The target, a DNA-binding protein: MAGGGRVPAEASAEHQDFGAAVLEVVDSIPAGHVVTYGDVAALLGSRAARAVGTVLARSGGRHPWWRVVRAGGHPPRGHERDARPHYDAENTPLAAAPTECGYRVDYAMARWNANS

The starting nanobody, numbered sequentially along its chain: QVQLVESGGGLVQAGGSLRLSCAASGFTTPPLIMNWFRRAPGKEREFVAAILPKRGTIFYTDSVQGRFTISRDHAKNTVSLQMNSLRPEDTAVYYCAAVSLEPSPWLTYWGQGTRVTVSA

Computed backbone of the complex, before any changes:
């Protein structure tokens, strides 16, 4: 059951804060590391990974969107080419993938949520 | 070592108020996120409220909006949940949680929970 902070019909300024919270989490991801859309949602108490993607899509590229990846380390759909220079600049671990772009983030090595 | 200890739970009549507190210790830097979750009898744990301390961003689940207020004291590493206009459906064990960024990568810490019972 999803219990996250959805925007209600009687919206207040506080409900607009989900988007701000997503962007703050994304801004905190260290260079060279990644999380999934689901990870961001879960950190904020939500199961709505799609809502995370919507927030990032609307942010105009002003945040490190390439550090949020699909399951398995795959870059944001449709932005695989645009993301690559960022991964290269940040020394993000990559792996070969049987996809049109030929690569994915090596999620096991790059994941920000490793517990130690 | 990191610890989160909740307090302030109890029995209260519907329409009443309670203030929950969560004392955090052992963090070397402020957590990225401090949260309240709750688990009602027979239900899965659900999100209640979050605060992201760096920018002060706050958000709530719909069912508590306007009745609950989350706040944080950075100096004391405490987070509080003021619960007003309580209803029987707010009956649950309330858990504090914190997401620490250090050491990188992050780790989520959980308290043991404090019981809130709202009688009709």
């Amino acid at each position: 059951m999803a219990g996250g902070g959805r925007v209600p019909a009687e919206a207040s300024a506080e409900h607009q804060d989900f988007g701000a919270a997503v962007l703050e989490v994304v801004d905190s991801i260290p260079a060279g590391h990644v999380v999934t859309y689901g990870d961001v949602a879960a950190l904020l108490g939500s199961r709505a990974a799609r809502a995370v993607g919507t927030v990032l899509a609307r942010s105009g590229g002003r945040h490190p969107w390439w550090r949020v990846v699909r399951a398995g380390g795959h870059p944001p759909r449709g932005h695989e080419r645009d993301a690559r220079p960022h991964y290269d600049a940040e020394n993000t671990p990559l792996a070969a993938a049987p996809t049109e772009c030929g690569y994915r983030v090596d999620y096991a090595m790059a994941r920000w949520n490793a517990n130690s | 070592q990191v610890q989160l200890v909740e307090s302030g739970g109890g029995l209260v009549q519907a329409g009443g108020s309670l203030r929950l507190s969560c004392a955090a210790s052992g963090f070397t830097t402020p957590p990225l996120i401090m949260n309240w979750f709750r688990r009602a009898p027979g239900k899965e744990r659900e999100f209640v409220a979050a605060i992201l301390p760096k920018r002060g961003t706050i958000f709530y689940t719909d069912s508590v909006q306007g009745r609950f207020t989350i706040s944080r004291d950075h100096a004391k590493n405490t987070v509080s949940l003021q619960m007003n206009s309580l209803r029987p459906e707010d009956t649950a064990v309330y858990y504090c949680a914190a997401v620490s960024l250090e050491p990188s990568p992050w780790l989520t810490y959980w308290g043991q929970g404090t019981r809130v019972t709202v009688s009709a």

All structures and binding changes described here were computed, not measured.

## Round 1: L52→Y

In the binder's CDR2, L52 rested against target A21, E24 and L44. In this binder, L52→Y was predicted to reduce binding sharply. No reliable pose emerged, but a tyrosine ring may simply have been too large for this space against the target's helices.

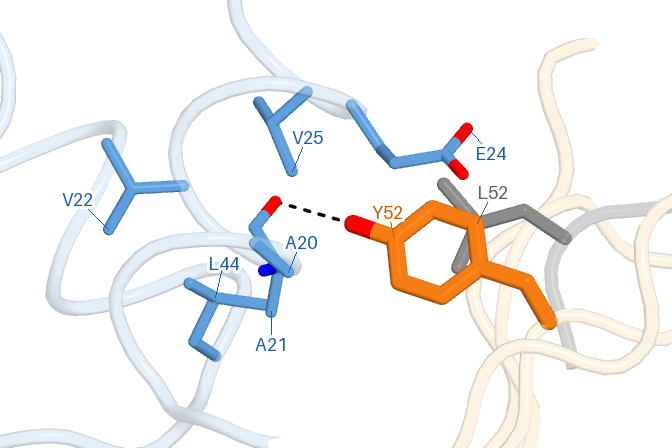
L52→Y near target A21, E24 and L44, with the old side chain gray, the new one orange and target residues blue. In every panel, a dashed line is a polar contact in that particular model; some don't hold up in repeat predictions, and the text doesn't count them.

## Round 2: I33→M/F59→Y

Binder I33 in CDR1 touched target L43, while F59 in CDR2 covered target D17, F18, A21 and L44. The binder bearing I33→M/F59→Y was expected to stick less well than the running best. Its placement was uncertain; either methionine's flexibility or a hydroxyl on a largely nonpolar patch could have been costly.

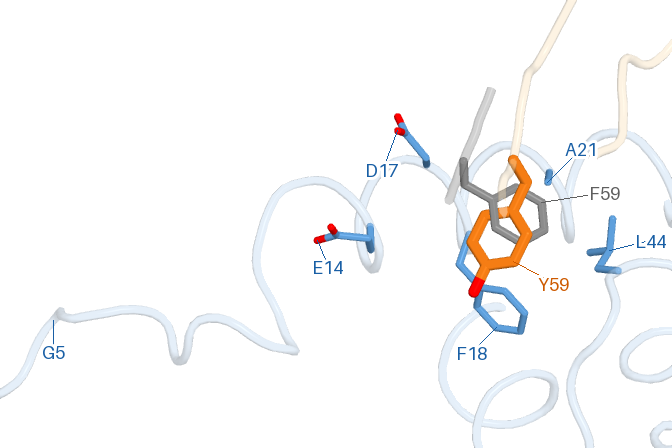
F59→Y beside target D17, F18, A21 and L44.

## Round 3: L32→T/R55→H

CDR1's L32 grazed target V25, S28 and W112. CDR2's R55 lay against target E24, made a backbone hydrogen bond to it and formed a salt bridge with target D27. The L32→T/R55→H variant was a weaker predicted binder than the running best. The pose was unresolved, though a short, mostly neutral histidine would probably serve those acids poorly.

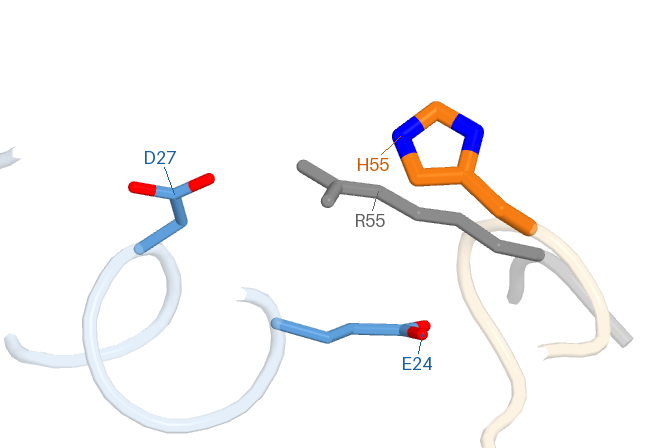
R55→H beside target E24 and D27.

## Round 4: R55→Q

This edit changed only R55, the binder's partner for target E24 and D27. R55→Q reduced predicted binding. There was no dependable pose, but glutamine cannot form a salt bridge, suggesting that arginine's charge or reach mattered here.

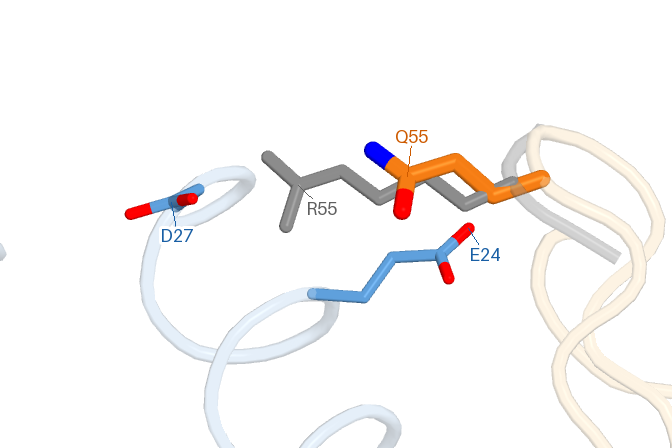
R55→Q beside target E24 and D27.

## Round 5: R55→G/L101→P

Binder R55, facing the same two acids, changed along with CDR3's L101, which leaned on target W112. The binder bearing R55→G/L101→P was predicted to stick far worse than the running best. It could not be placed reliably. Glycine removes a side chain and proline restricts the backbone, so both loops may have suffered.

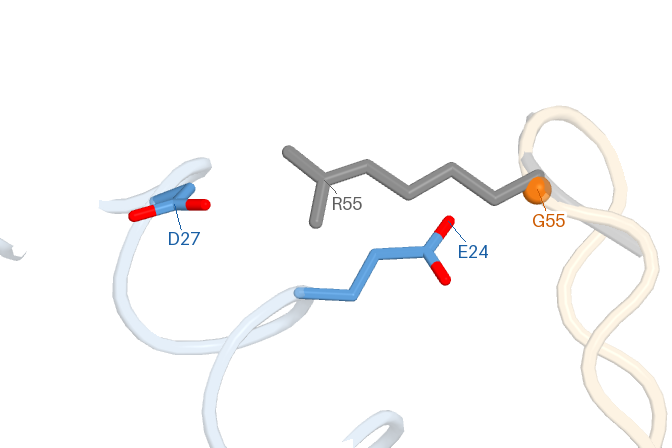
R55→G near target E24 and D27, with the variant laid onto the earlier pose.

## Round 6: L32→F

Binder L32 only brushed target V25, S28 and W112. The L32→F variant was a stronger predicted binder than the running best and replaced it. F32 made no persistent target contact, so the contacts did not explain the gain.

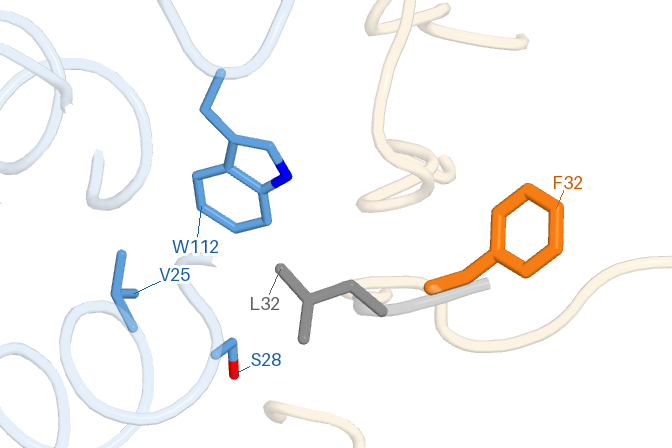
L32→F near target V25, S28 and W112.

## Round 7: T57→Y/F59→L/S104→E

In CDR2, T57 touched target A20 and A21 and hydrogen-bonded to E24, while binder F59 met target F18 and L44. CDR3's S104 lay against target N113 and A114. In this binder, T57→Y/F59→L/S104→E greatly reduced computed binding. No trustworthy pose separated the possible causes: crowding at 57, a lost ring at 59 or added charge at 104.

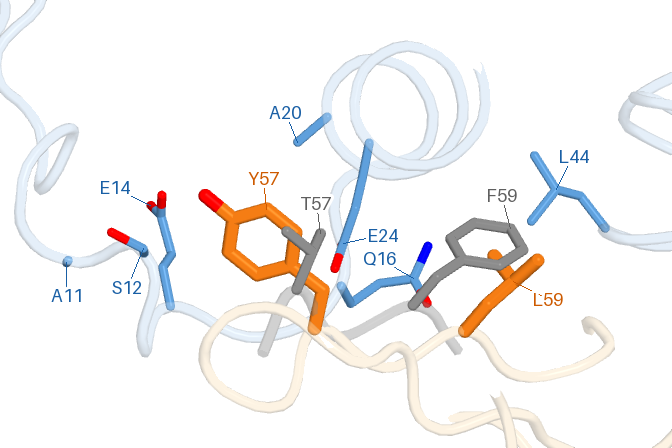
T57→Y/F59→L near target A20, E24 and L44.

## Round 8: P103→S/P105→G/W106→F

In CDR3, P103 had no lasting contact and P105 grazed target N113, whereas binder W106 spanned target V35, D39, L43, W112 and N113. The binder bearing P103→S/P105→G/W106→F was predicted to stick better than the running best, and all three edits were carried forward.

The pose shifted, leaving binder F106 on target L43 and W112, with binder S103 and G105 skimming the target's C-terminal loop. Binder F32 reached target W112, and binder K54 hydrogen-bonded to the backbone of target D27. Removing two prolines may have let CDR3 settle better, although no edit was isolated.

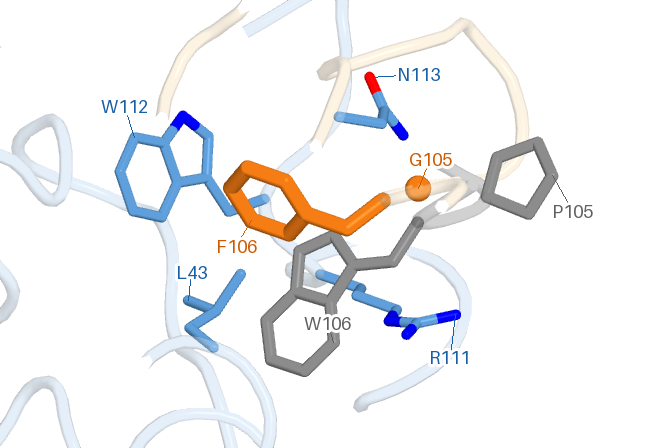
P105→G/W106→F near target L43, W112 and N113, with the old binder laid onto the new pose.

## Round 9: F106→W/L107→T

Binder F106 sat on target L43 and W112, while its neighbour L107 had no stable partner. The F106→W/L107→T variant was a stronger binder in the model and became the running best.

In another shifted pose, W106 covered target L43, W112, N113 and A114 and paired its backbone with those of N113 and N115. Binder T107 hydrogen-bonded to target N115, and binder F32 moved onto target E24 and V25. The broader ring and the new hydroxyl plausibly helped secure the target's tail together.

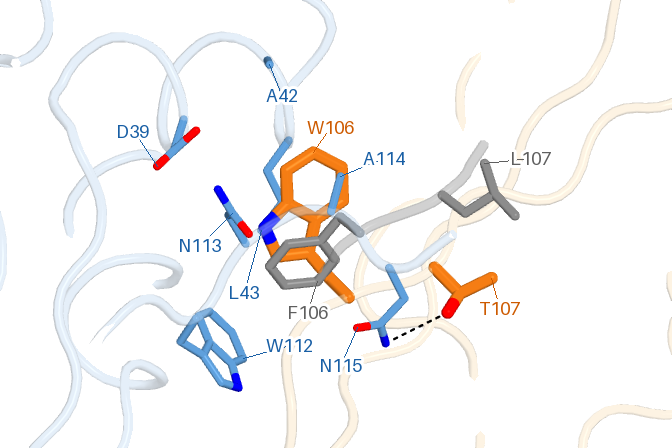
F106→W/L107→T beside target L43 and W112 through N115.

## Round 10: N35→Y/G105→F

CDR1's N35 lightly touched target L44, and CDR3's G105 skimmed target W112, N113 and N115. N35→Y/G105→F cut predicted binding steeply. Y35 hydrogen-bonded to the backbone of target L43 and F105 met target N115, but binder F32, I33 and F37 lost contacts along target L43 to G45. The added rings probably displaced more useful packing.

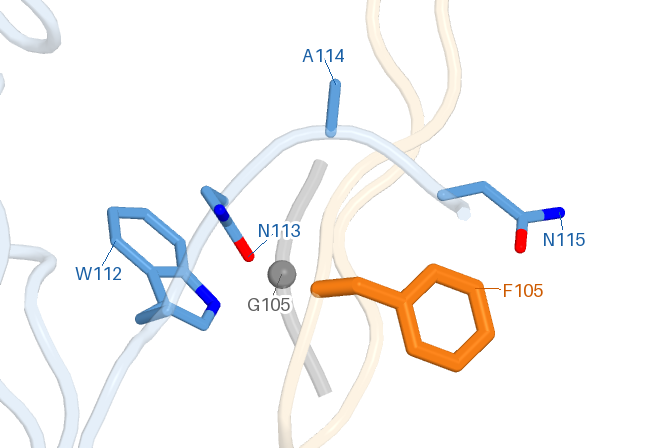
G105→F beside target W112 through N115.

## Round 11: I33→L/R55→S/G105→R

Binder I33 rested on target L44, binder R55 on target E24, and binder G105 brushed the target's tail. The binder bearing I33→L/R55→S/G105→R was expected to stick much less well than the running best. Each new residue found a partner, but the pose moved, breaking hydrogen bonds from binder T57 to target E24 and from binder E102 and S104 to target N115. Those losses may have outweighed the local gains.

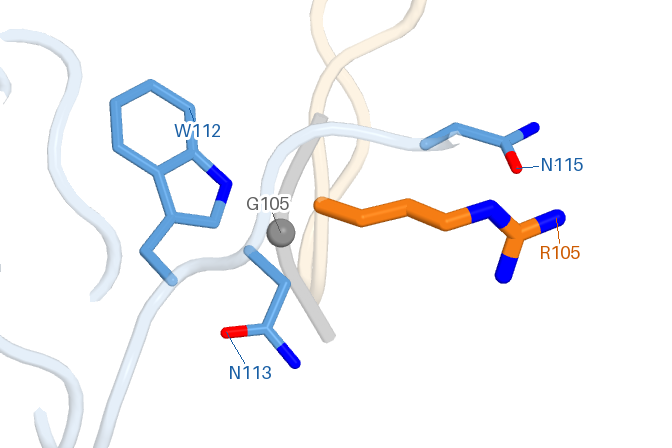
G105→R beside target W112, N113 and N115.

## Round 12: F32→Y/I58→A

Binder F32 lay across target E24, V25 and L43, while CDR2's I58 just reached target D17. The F32→Y/I58→A variant was a weaker predicted binder than the running best. Y32 hydrogen-bonded to target S28 and the E24 backbone, and binder A58 still grazed target D17. Binder R55 and T57 lost contacts with target E24, so the new bonds may have come at CDR2's expense.

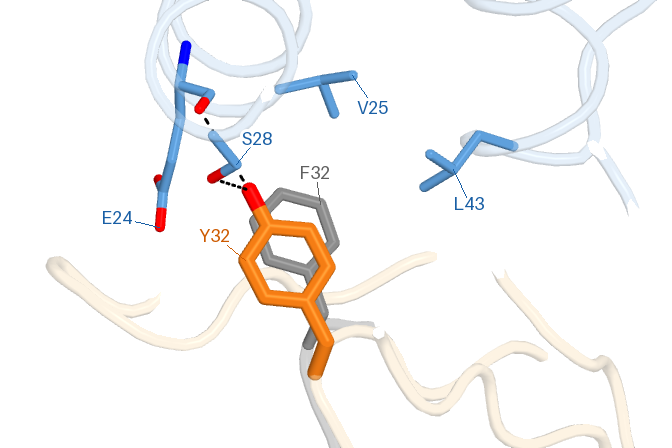
F32→Y among target E24, V25, S28 and L43.

## Round 13: V99→F/W106→M

CDR3's V99 and W106 both touched target L43, and W106 also held the target's tail. In this binder, V99→F/W106→M greatly reduced modelled binding. In the altered pose both new residues met L43, but M106 kept only W112 of the target's tail and lacked the backbone pairing. Crowding at 99, loss of the flat indole at 106, or both could have been responsible.

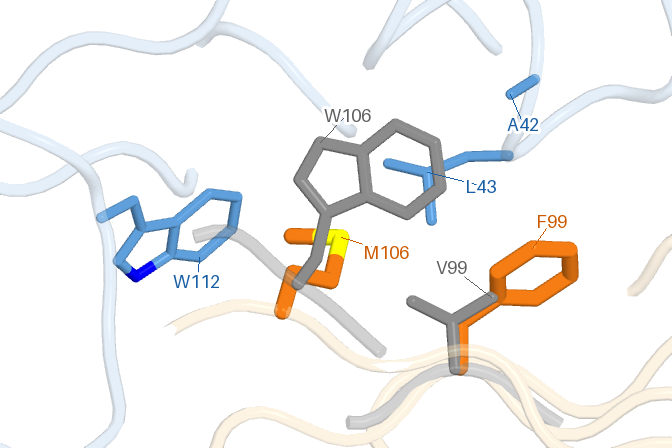
V99→F/W106→M near target A42, L43 and W112, with the old binder laid onto the new pose.

## Round 14: F32→L

This edit returned binder F32, then on target E24, V25 and L43, to leucine. The binder bearing F32→L was predicted to stick far worse than the running best. L32 merely brushed target V25 and S28, and the salt bridge from framework E44 to target R47 disappeared. Leucine apparently lacked the reach and surface to fill this site.

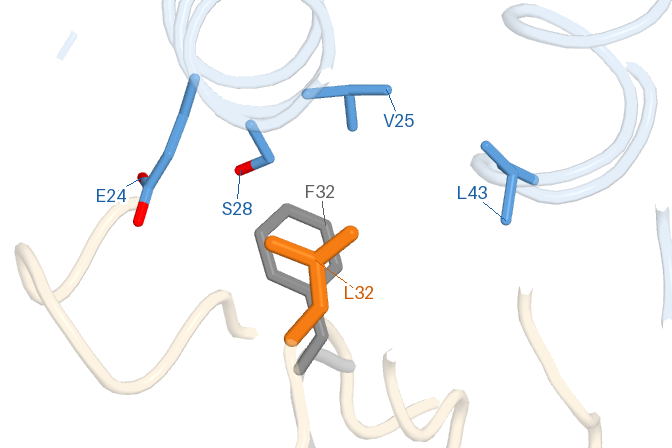
F32→L among target E24, V25, S28 and L43.

## Round 15: L52→W/R55→Y

Binder L52 touched target A21 and shared target E24 with binder R55. The L52→W/R55→Y variant was computed to be a much weaker binder than the running best. W52 met target A21 and L44, and Y55 spread along the target helix from D17 to E24. However, the binder shifted and lost framework contacts with target G45 and R47. As in round 1, a large ring at 52 may have acted as a wedge.

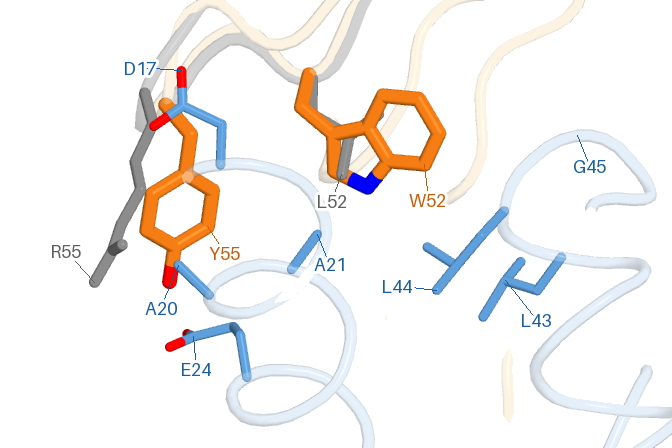
L52→W/R55→Y near target D17, A21, E24 and L44, with the old binder laid onto the new pose.

## Round 16: F32→L/W106→F

Binder F32 covered target E24, V25 and L43, and binder W106 bridged L43 and the target's tail. F32→L/W106→F reduced predicted binding severely. The pose changed, with L32 on target W112 and F106 on target V35, D39, L43 and W112, while binder E102 and S104 lost their hydrogen bonds to the tail. Since F32→L alone was very costly, the share due to W106→F remained unclear.

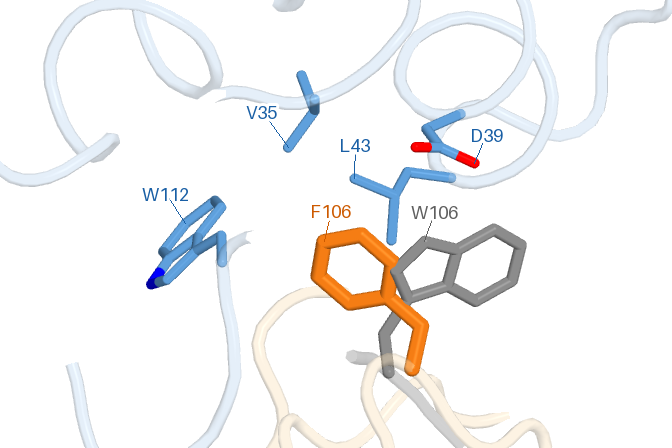
W106→F near target V35, D39, L43 and W112, with the old binder laid onto the new pose.

## Round 17: E102→S

CDR3's E102 hydrogen-bonded to target W112 through its backbone and to target N115 through its side chain. The binder bearing E102→S was predicted to stick about as well as the running best, and the edit was not kept. S102 retained the backbone bond. Binder positions 102, 104 and 107 lost their bonds to target N115, while binder R55 gained a salt bridge with target E24. Those N115 bonds therefore seemed dispensable or replaceable.

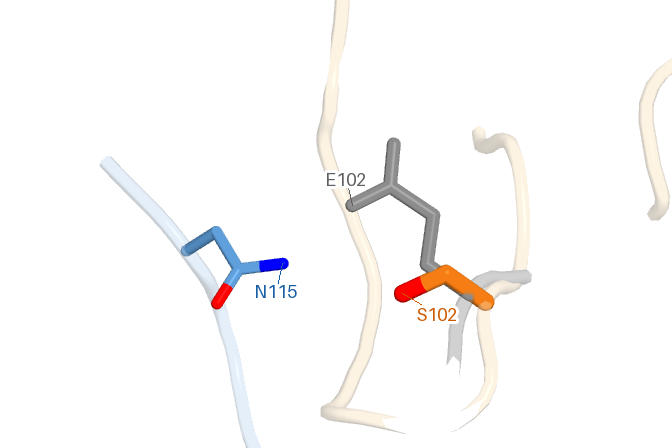
E102→S beside target N115.

## The best design and what the target favors

The round 9 design was best overall. It carried L32→F/P103→S/P105→G/L107→T and was predicted to bind far better than the start.

Its sequence: QVQLVESGGGLVQAGGSLRLSCAASGFTTPPFIMNWFRRAPGKEREFVAAILPKRGTIFYTDSVQGRFTISRDHAKNTVSLQMNSLRPEDTAVYYCAAVSLESSGWTTYWGQGTRVTVSA

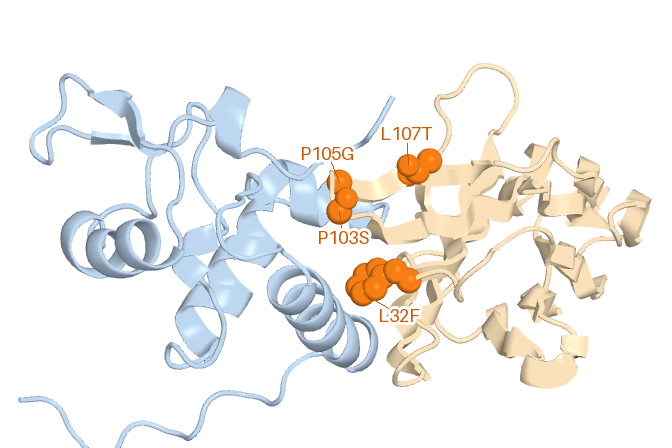
The final complex, with the target pale blue, the binder pale orange and side chains that differ from the start as orange spheres.

The predictions favored hydrophobic cover for the target's helices around A21, V25, L43 and L44. The clearest binder preferences were phenylalanine over leucine at 32 and leucine over a bulky aromatic at 52, with I33, F59 and V99 completing the packing. Target E24 was served by the binder's small, polar T57 and long, positive R55.

Along the target's tail, the favored CDR3 combined small residues in place of prolines at 103 and 105 with tryptophan at 106 and threonine at 107, though none of these was tested alone. Position 102 accepted glutamate or serine. The predictions argued against removing the charge at binder position 55 and against combinations that added bulk at 35, 57, 99 or 105, where any new contacts came at the expense of existing ones.